# Reading the interface between a minibinder and a DUF2750 protein

We start with a 68-residue helical minibinder, set against a DUF2750 domain-containing protein from Capnocytophaga.

The target sequence: MQQELLDSYYHFIREVVTTQTVYCLRDVQSEYVAACTSNDFVSQDQEEEVGVFVFWSEKEAAEACQKEEWEEYKVDEIPLSEFMEEWCLDMYQDDIVAGINFSSDLYGYEESALELLKTLIDEVEVQRVSLSFNSFTSLDDLKEYVKENEIE

The starting design: HHKMSPKLLKYLMKIYEEAQKMTDEEAEAELERKRQEYKATKSMKTKFLIPMAGQVIRLVLKINKENQ

Folding the sequences together gives this model.
Amino acid sequence: MQQELLDSYYHFIREVVTTQTVYCLRDVQSEYVAACTSNDFVSQDQEEEVGVFVFWSEKEAAEACQKEEWEEYKVDEIPLSEFMEEWCLDMYQDDIVAGINFSSDLYGYEESALELLKTLIDEVEVQRVSLSFNSFTSLDDLKEYVKENEIE
Amino acid sequence: HHKMSPKLLKYLMKIYEEAQKMTDEEAEAELERKRQEYKATKSMKTKFLIPMAGQVIRLVLKINKENQ
Repeated sequence: MQQELLDSYYHFIREVVTTQTVYCLRDVQSEYVAACTSNDFVSQDQEEEVGVFVFWSEKEAAEACQKEEWEEYKVDEIPLSEFMEEWCLDMYQDDIVAGINFSSDLYGYEESALELLKTLIDEVEVQRVSLSFNSFTSLDDLKEYVKENEIE
Repeated sequence: HHKMSPKLLKYLMKIYEEAQKMTDEEAEAELERKRQEYKATKSMKTKFLIPMAGQVIRLVLKINKENQ
């Protein structure tokens, strides 16, 4: 694993908790969110692709990826609470991984959506950021849900 | 960089073959149905697949225009 990718991953973790904002690329007409196939993950049966949704900590980093299949996509924002309670959990349920801070080469660090969520929860606690959730009463409520649904 | 499995390729080839049988108007309607399905679904797997299927349909439309 390249240290540069790992550095950009932890930069994402710290930055999105600080700003409470996650960036994606979204096609305005279709509302499609930027997706690709995984380089690092395989399905259990090795017969299917693992899908990736891609996210950035900075608007400018997302803008650098507006090319090829994403040329017509525009930068959009996802509130951190929505990213955690909807995107990460729903992606984990469906075996979709997260692509994090892809470079202009259109690849980067890939991570399990559940591991990403756990790492974000830890950082929220470290920074003592206050978040409001729609489906959970608190960060602790979400944290307990994650413990109950973790596959070991 | 990004690998395409045989299963995904077979799915996209099926979309391609079906789109080839459509008029341009039918293909545009199918693209609109896919946009509505994308907005309505809670399945992340479906949200991963629909954009790829849409790209295939748009490719067929482009080829049809070039063959006019």

The binder's N-terminal loop and first helix lie along the target's Thr37, Glu48 and Glu49. Its second helix meets the target stretch from Ser30 to Val33, and its third runs from the target's Tyr32 to a patch around Phe53 and Trp87.

Every structure here is a model, and every verdict on binding comes from a prediction of the interface, not from an experiment. We compare each mutant with the reference, the best design up to that point. Substitutions always refer to the binder.

## Helix 3 and the N-terminal segment

We begin with I50G, at a helix 3 isoleucine that rests against the target's Tyr32. Predicted affinity is far lower, and the model cannot place the binder reliably. Glycine leaves no side chain to meet the aromatic ring and tends to loosen helices, so either effect could be responsible.

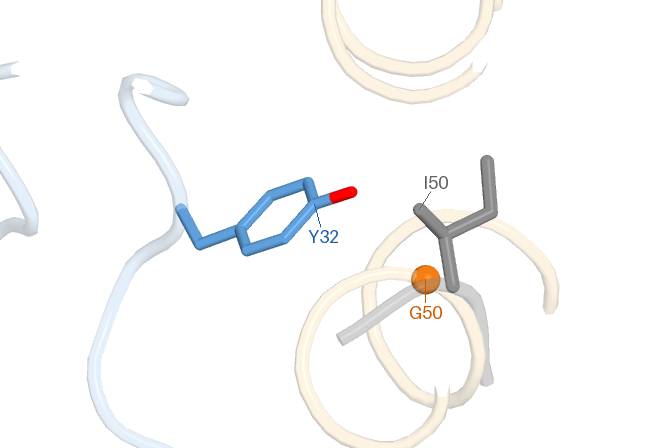
The I50G site beside the target's Tyr32, with the old side chain gray, the new one orange and target residues blue. Throughout, dashed lines are the polar contacts of just the one model drawn; the text counts only contacts that most of the models share.

Now take H2S with M44K. The binder's His2 touches the target's Cys36 and Thr37 and hydrogen-bonds to Asn39 and the backbones of Thr37 and Leu106. Its Met44 nestles among the target's Phe53, Trp87, Asp90, Met91 and Asp94. The pair is expected to hurt binding, and no dependable arrangement emerges. Serine may be too short for the histidine's network, or lysine too polar for the methionine's partly greasy site.

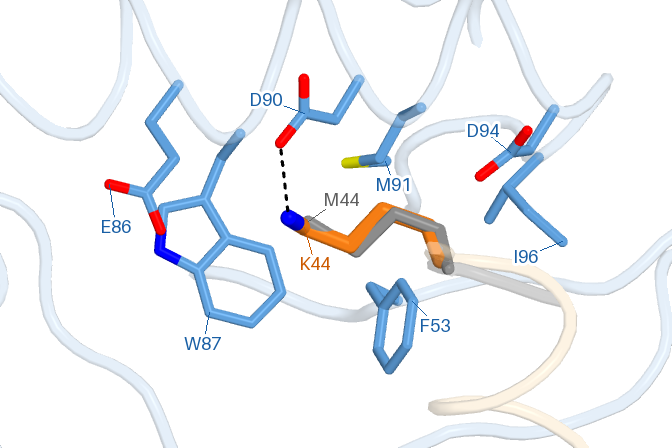
M44K among target residues including Phe53, Trp87, Met91 and Asp94.

The next mutant combines L8I, K42E and K47L. Leu8 leans on the target's Glu49, while the two lysines only graze its Asp94 and Phe53, respectively. This is predicted to diminish binding sharply, leaving the pose uncertain. Such modest contacts hardly explain the loss, though trading away two positive charges may suit an acidic target poorly.

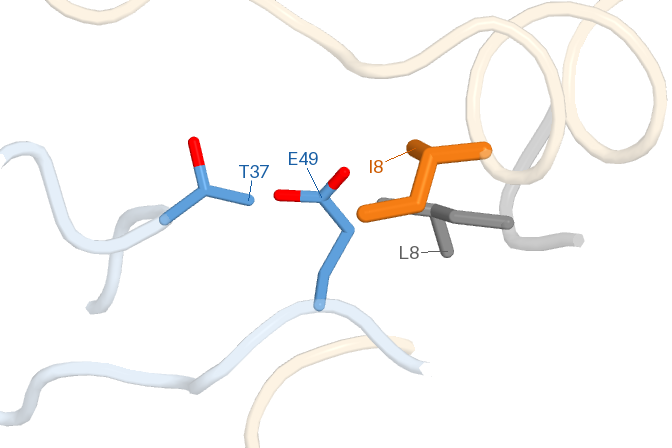
L8I with the target's Thr37 and Glu49.

Consider S5L, M44H and F48N. Ser5 touches the target's Glu48 and hydrogen-bonds to Glu49, Met44 fills the patch by Trp87, and Phe48 covers the target's Cys36, Thr37 and Gly51. Predicted affinity falls a long way, with no settled pose. A hydroxyl disappears and two nonpolar contacts turn polar, so there are three plausible causes.

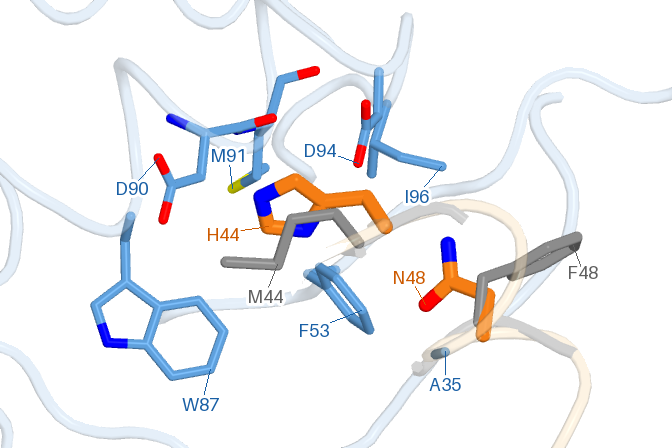
M44H and F48N, with the mutant overlaid on the earlier design's pose, near the target's Ala35, Phe53 and Trp87.

K3E and M52E come next. Lys3 hydrogen-bonds through its backbone to the target's Thr37, which Met52 only brushes. Together they are predicted to impair binding. Glu3 keeps the backbone bond, Glu52 skims the target's Ala35, and the binder's Phe48 even adds contacts with Ala35 and Phe53. The contacts don't explain the decline; repulsion from the acidic target might.

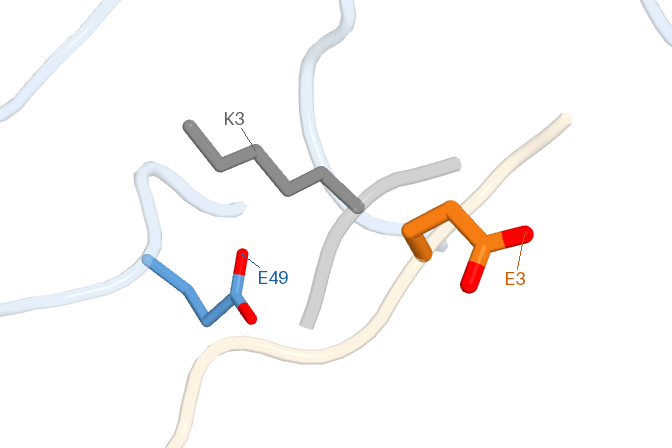
K3E near the target's Glu49.

Then we have R35E, K47G and F48I. Arg35 lies against the target's Ser30, Lys47 is at the edge of its Phe53, and Phe48 spans its Cys36, Thr37 and Gly51. The combination is expected to hurt badly, and the binder finds no convincing position. Charge reversal, a glycine within a helix and the loss of a flat ring could each contribute.

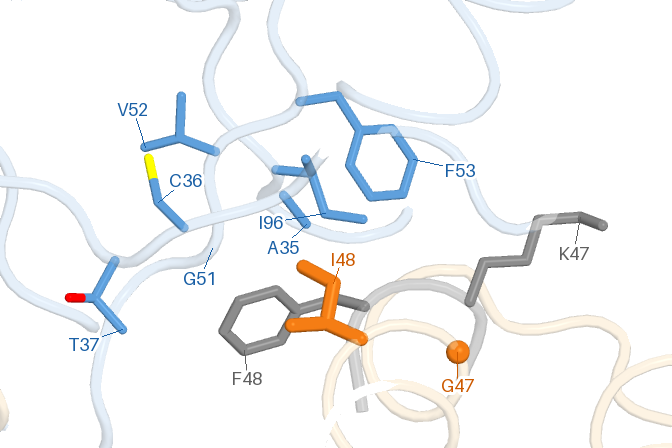
F48I and K47G near the target's Cys36, Thr37, Gly51 and Phe53.

## Around the target's Tyr32

Y38T changes just one helix 2 residue. Tyr38 lies against the target's Glu31 and Tyr32 and hydrogen-bonds to the backbone of Val33. Predicted affinity is much lower, and the placement becomes unreliable. Threonine has a hydroxyl too, but it is probably too short to reach that backbone or replace the ring's packing.

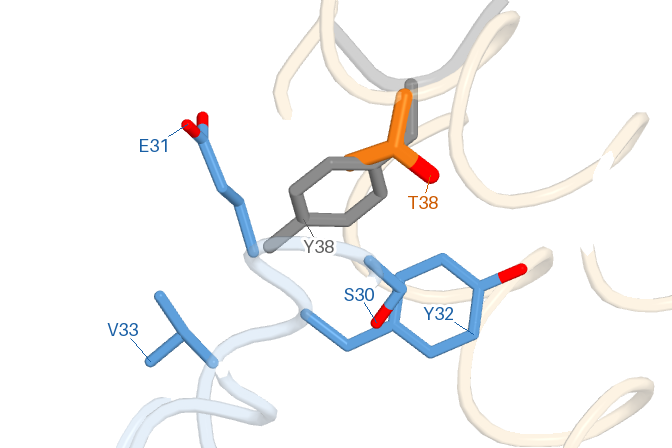
Y38T beside the target's Ser30, Glu31, Tyr32 and Val33.

Now try K7L, Y38L and P51F. Lys7 forms a salt bridge with the target's Glu48, while Tyr38 and Pro51 both touch its Tyr32. This mutant is predicted to impair binding severely and has no trustworthy pose. Leucine can supply neither the lysine's charge nor the tyrosine's hydrogen bond, and phenylalanine may crowd the proline's spot.

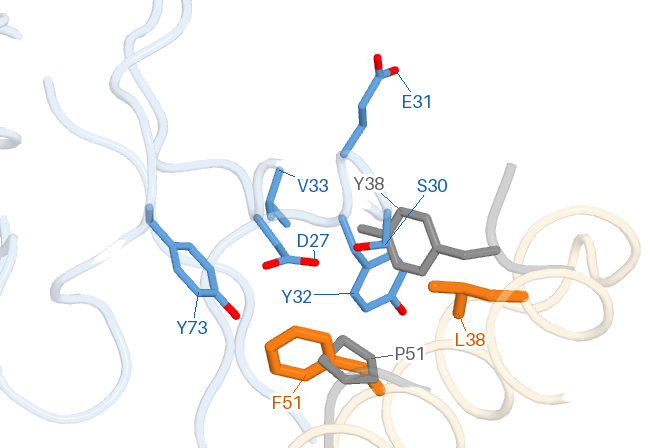
P51F and Y38L around the target's Glu31, Tyr32, Val33 and Tyr73.

What about K42L, F48R and P51N? Lys42 grazes the target's Asp94, Phe48 sits over its Cys36, Thr37 and Gly51, and Pro51 meets its Tyr32. Predicted affinity drops steeply, and the model settles on no clear complex. Arginine may be a poor match for the uncharged surface beneath Phe48, though the other substitutions could share the blame.

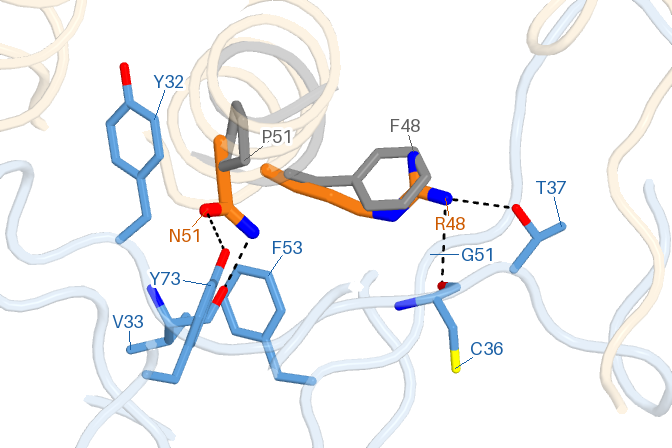
F48R and P51N with target residues including Tyr32, Cys36, Gly51 and Phe53.

## Glu48, Glu49 and the neighboring target surface

Here we pair K45Q with M52I. Lys45 makes a salt bridge to the target's Glu48, and Met52 lightly touches its Thr37. Predicted affinity is essentially unchanged, so the reference stays. Gln45 now hydrogen-bonds to the target's Asp94 backbone and touches Ile96, while Ile52 makes no lasting contact. The new interactions may offset the lost salt bridge.

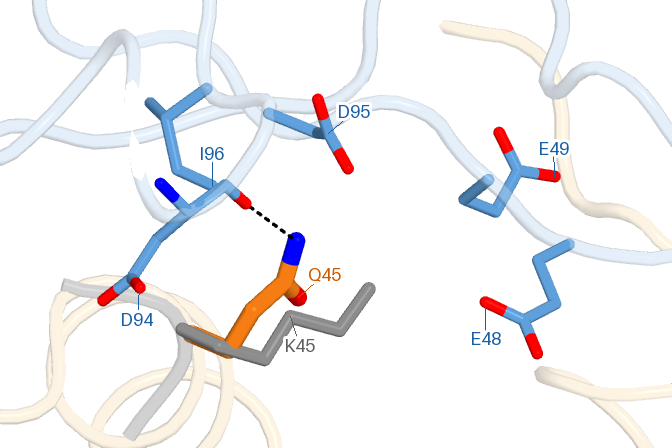
K45Q amid the target's Glu48, Glu49, Asp94 and Ile96.

Another mutant joins S5T and K45R. Ser5 hydrogen-bonds to the target's Glu49, and Lys45 pairs with its Glu48. These substitutions are predicted to boost binding, and both enter the reference. Thr5 keeps a hydrogen bond to Glu49, while Arg45 forms salt bridges with both glutamates and bonds to the Glu49 backbone. Arginine's broad charged group plausibly suits adjacent acids, although we cannot separate its effect from the threonine's.

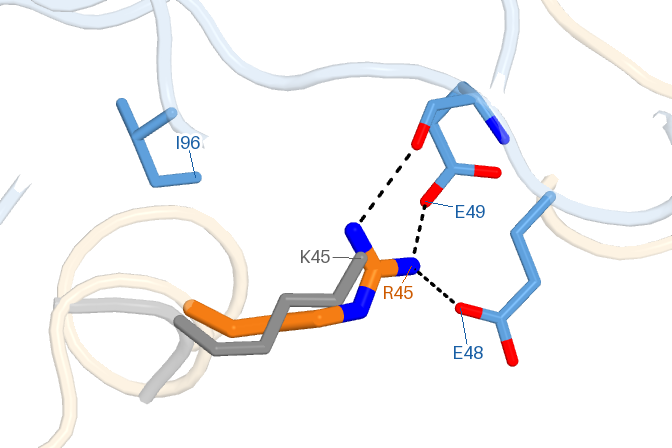
K45R with the target's Glu48, Glu49 and Ile96.

On this reference we test R35E and Y38T, replacing the arginine against the target's Ser30 and the tyrosine bonded to its Val33 backbone. The pair is predicted to diminish binding greatly, with no reliable pose. Y38T did as much alone on the starting design, so we learn little about Glu35.

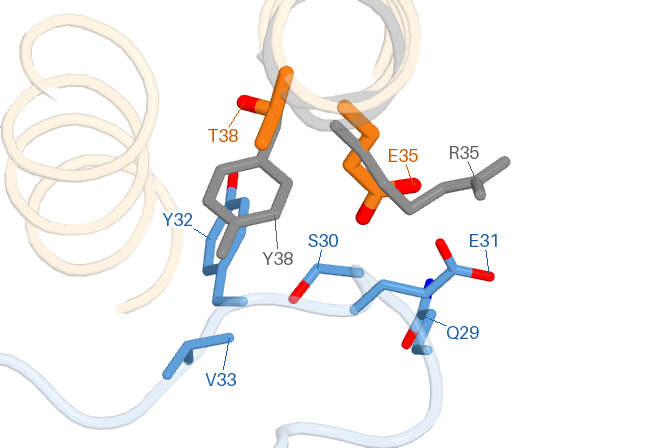
R35E and Y38T along the target stretch from Gln29 to Val33.

Next are L8E, M44F and R45K. Leu8 touches the target's Glu49, Met44 occupies the Trp87 patch, and Arg45 engages the target's Glu48 and Glu49. Predicted affinity is far lower, and the binder's position is unresolved. Glu8 would put like charges together, rigid phenylalanine may not fit where flexible methionine does, and lysine may give up arginine's extra bonds.

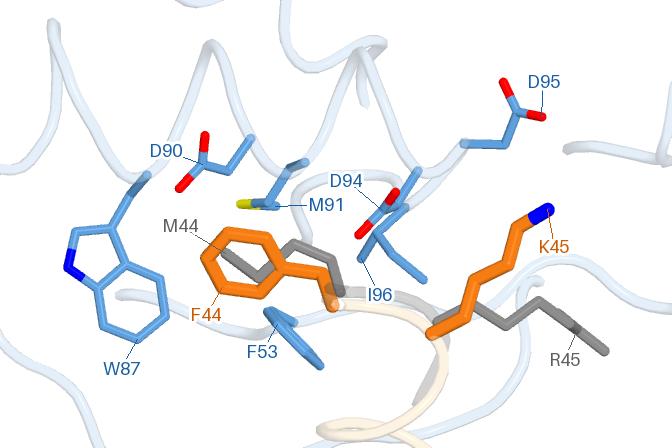
M44F and R45K near the target's Phe53, Trp87, Asp94 and Ile96.

We turn to L8K, K42E and R58K. Leu8 rests on the target's Glu49; Lys42 and Arg58 only skim its Asp94 and Tyr32, respectively. The set is expected to hurt binding. Lys8 stays against Glu49 and hydrogen-bonds to the target's Thr37, but the binder's Lys3 loses its backbone bond to that threonine. Glu42 remains near Asp94, possibly repelling it, and Lys58 has no stable partner. Any of these shifts might outweigh the new bond.

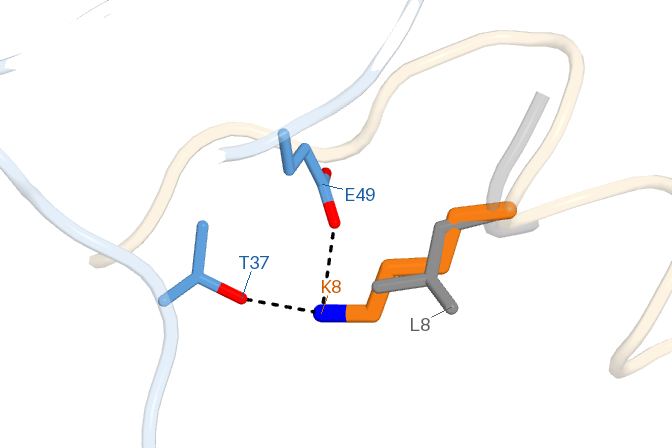
L8K beside the target's Thr37 and Glu49.

## The Gln29 to Val33 stretch and the Thr37 flank

Now consider R35K, P51S and Q55E. Arg35 touches the target's Ser30, Pro51 its Tyr32, and Gln55 just reaches its Glu69. This trio is predicted to improve binding and is carried forward into the reference.

Lys35 lies along the target's Gln29, Ser30 and Glu31, bonding to the Gln29 backbone. Ser51 keeps the Tyr32 contact, and Glu55 meets both Tyr32 and Tyr73, hydrogen-bonding to the latter. Elsewhere, the binder's Lys39 gains a salt bridge to Glu31, its Phe48 trades Thr37 for Ala35 and Phe53, and its Lys7 packs less against Glu48. The added polar bonds may explain the gain, and removing proline could relax the helix, but no substitution is tested alone.

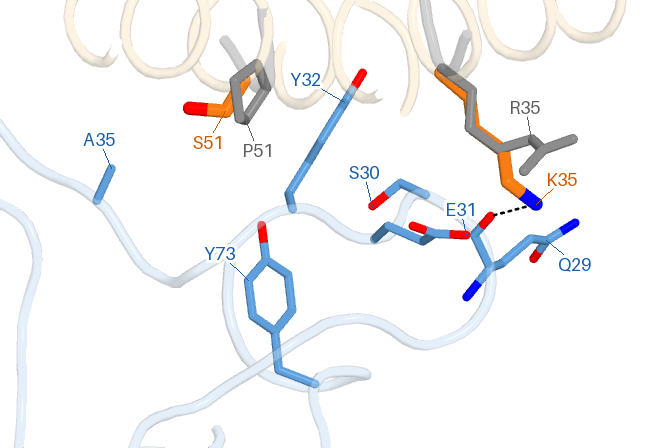
R35K and P51S with the target's Gln29, Ser30, Glu31, Tyr32 and Tyr73.

Y38F removes only the hydroxyl from the tyrosine that meets the target's Glu31, Tyr32 and Val33. Predicted affinity is much lower. Phe38 still lies against Glu31 and Tyr32, and the binder's His2 picks up contact with the target's Thr37, but the bond to the Val33 backbone is gone. Together with Y38T, this suggests the site needs a hydroxyl held at the full reach of the ring.

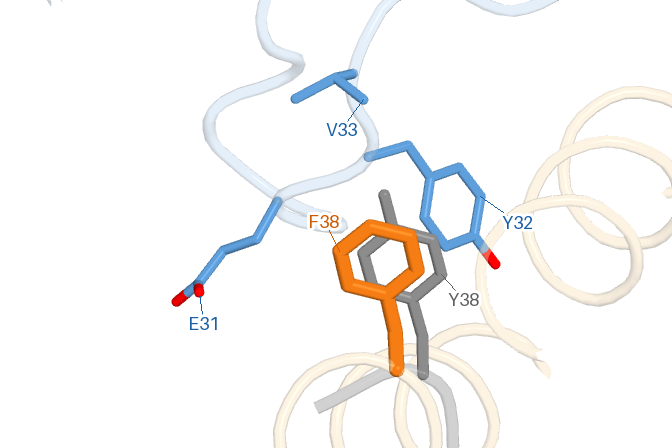
Y38F against the target's Glu31, Tyr32 and Val33.

L8F replaces the helix 1 leucine that leans on the target's Glu49. It is expected to help, and this mutant becomes the reference. Phe8 touches the target's Thr37 as well as Glu49, although the binder's Phe48 lets go of Ala35 and Cys36. The larger ring probably spans the two residues better. Lys8 also reached both, but with a charged chain and alongside other substitutions.

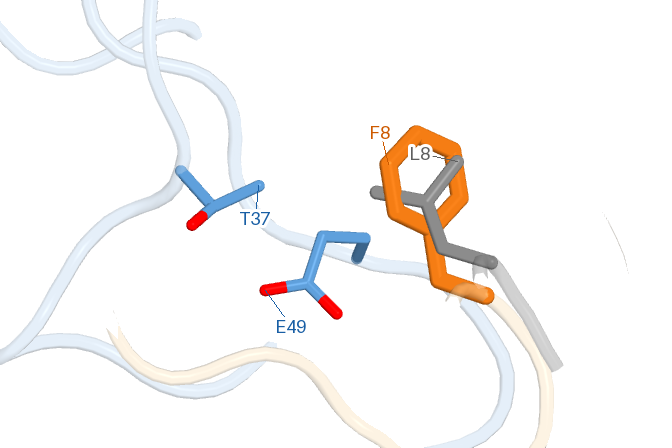
L8F with the target's Thr37 and Glu49.

Take T5Y, K35Q and S43P. Thr5 hydrogen-bonds to the target's Glu49, Lys35 bonds to its Gln29 backbone, and Ser43 grazes its Asp94. They are predicted to impair binding strongly.

Tyr5 spreads across the target's Gln46 to Glu49 but keeps only its backbone bond. Gln35 loses the Gln29 bond and Glu31 contact, and Pro43 still skims Asp94. The binder's Lys39 takes over bonding to Gln29, but its His2 loses the target's Cys36, Phe102 and the Thr37 backbone bond. Wider contact apparently fails to repay those specific interactions.

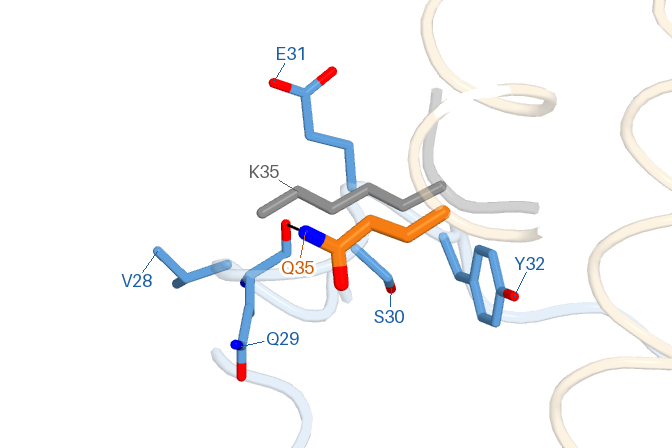
K35Q beside the target stretch from Val28 to Tyr32.

## What this target wants

The best design overall carries S5T, L8F, R35K, K45R, P51S and Q55E. Its predicted affinity is far higher than the starting design's, and its interface is modelled with confidence.

Its sequence: HHKMTPKFLKYLMKIYEEAQKMTDEEAEAELERKKQEYKATKSMRTKFLISMAGEVIRLVLKINKENQ

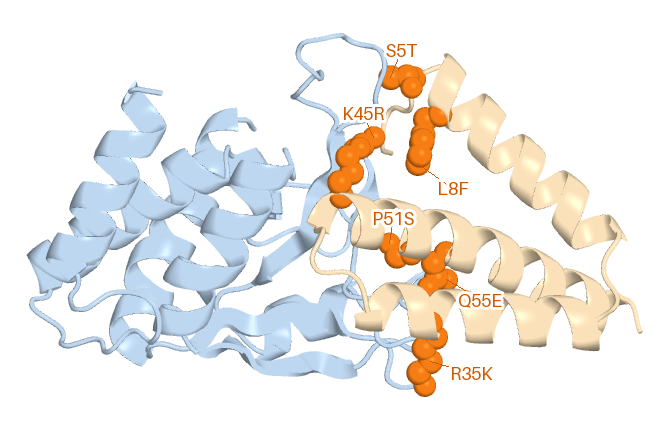
The whole final complex, with the target pale blue, the binder pale orange and side chains that differ from the start as orange spheres.

The clearest evidence comes from single substitutions. The predictions favor tyrosine at binder position 38, reaching the target's Val33 backbone; a nonpolar side chain such as isoleucine at 50, against Tyr32; and phenylalanine over leucine at 8, across Thr37 and Glu49.

From the combined mutants, more tentatively, they favor keeping the binder's His2 network, Met44 in the Trp87 patch and Phe48, which ends up against the target's Gly51, Phe53 and Ile96. They also favor a small hydroxyl-bearing residue at binder position 5 and arginine at 45 for the target's Glu48 and Glu49, lysine at 35 for Gln29, and a compact residue at 51 beside Tyr32. In the final model, the binder's Lys39 and Arg58 also pair with the target's Glu31 and Asp27.

The predictions argue against removing the Tyr38 hydroxyl, putting glycine at 50 or bringing acids close to the target's acidic residues. Negative charge can still fit where it has a partner, as the binder's Glu55 does in the target's Tyr73.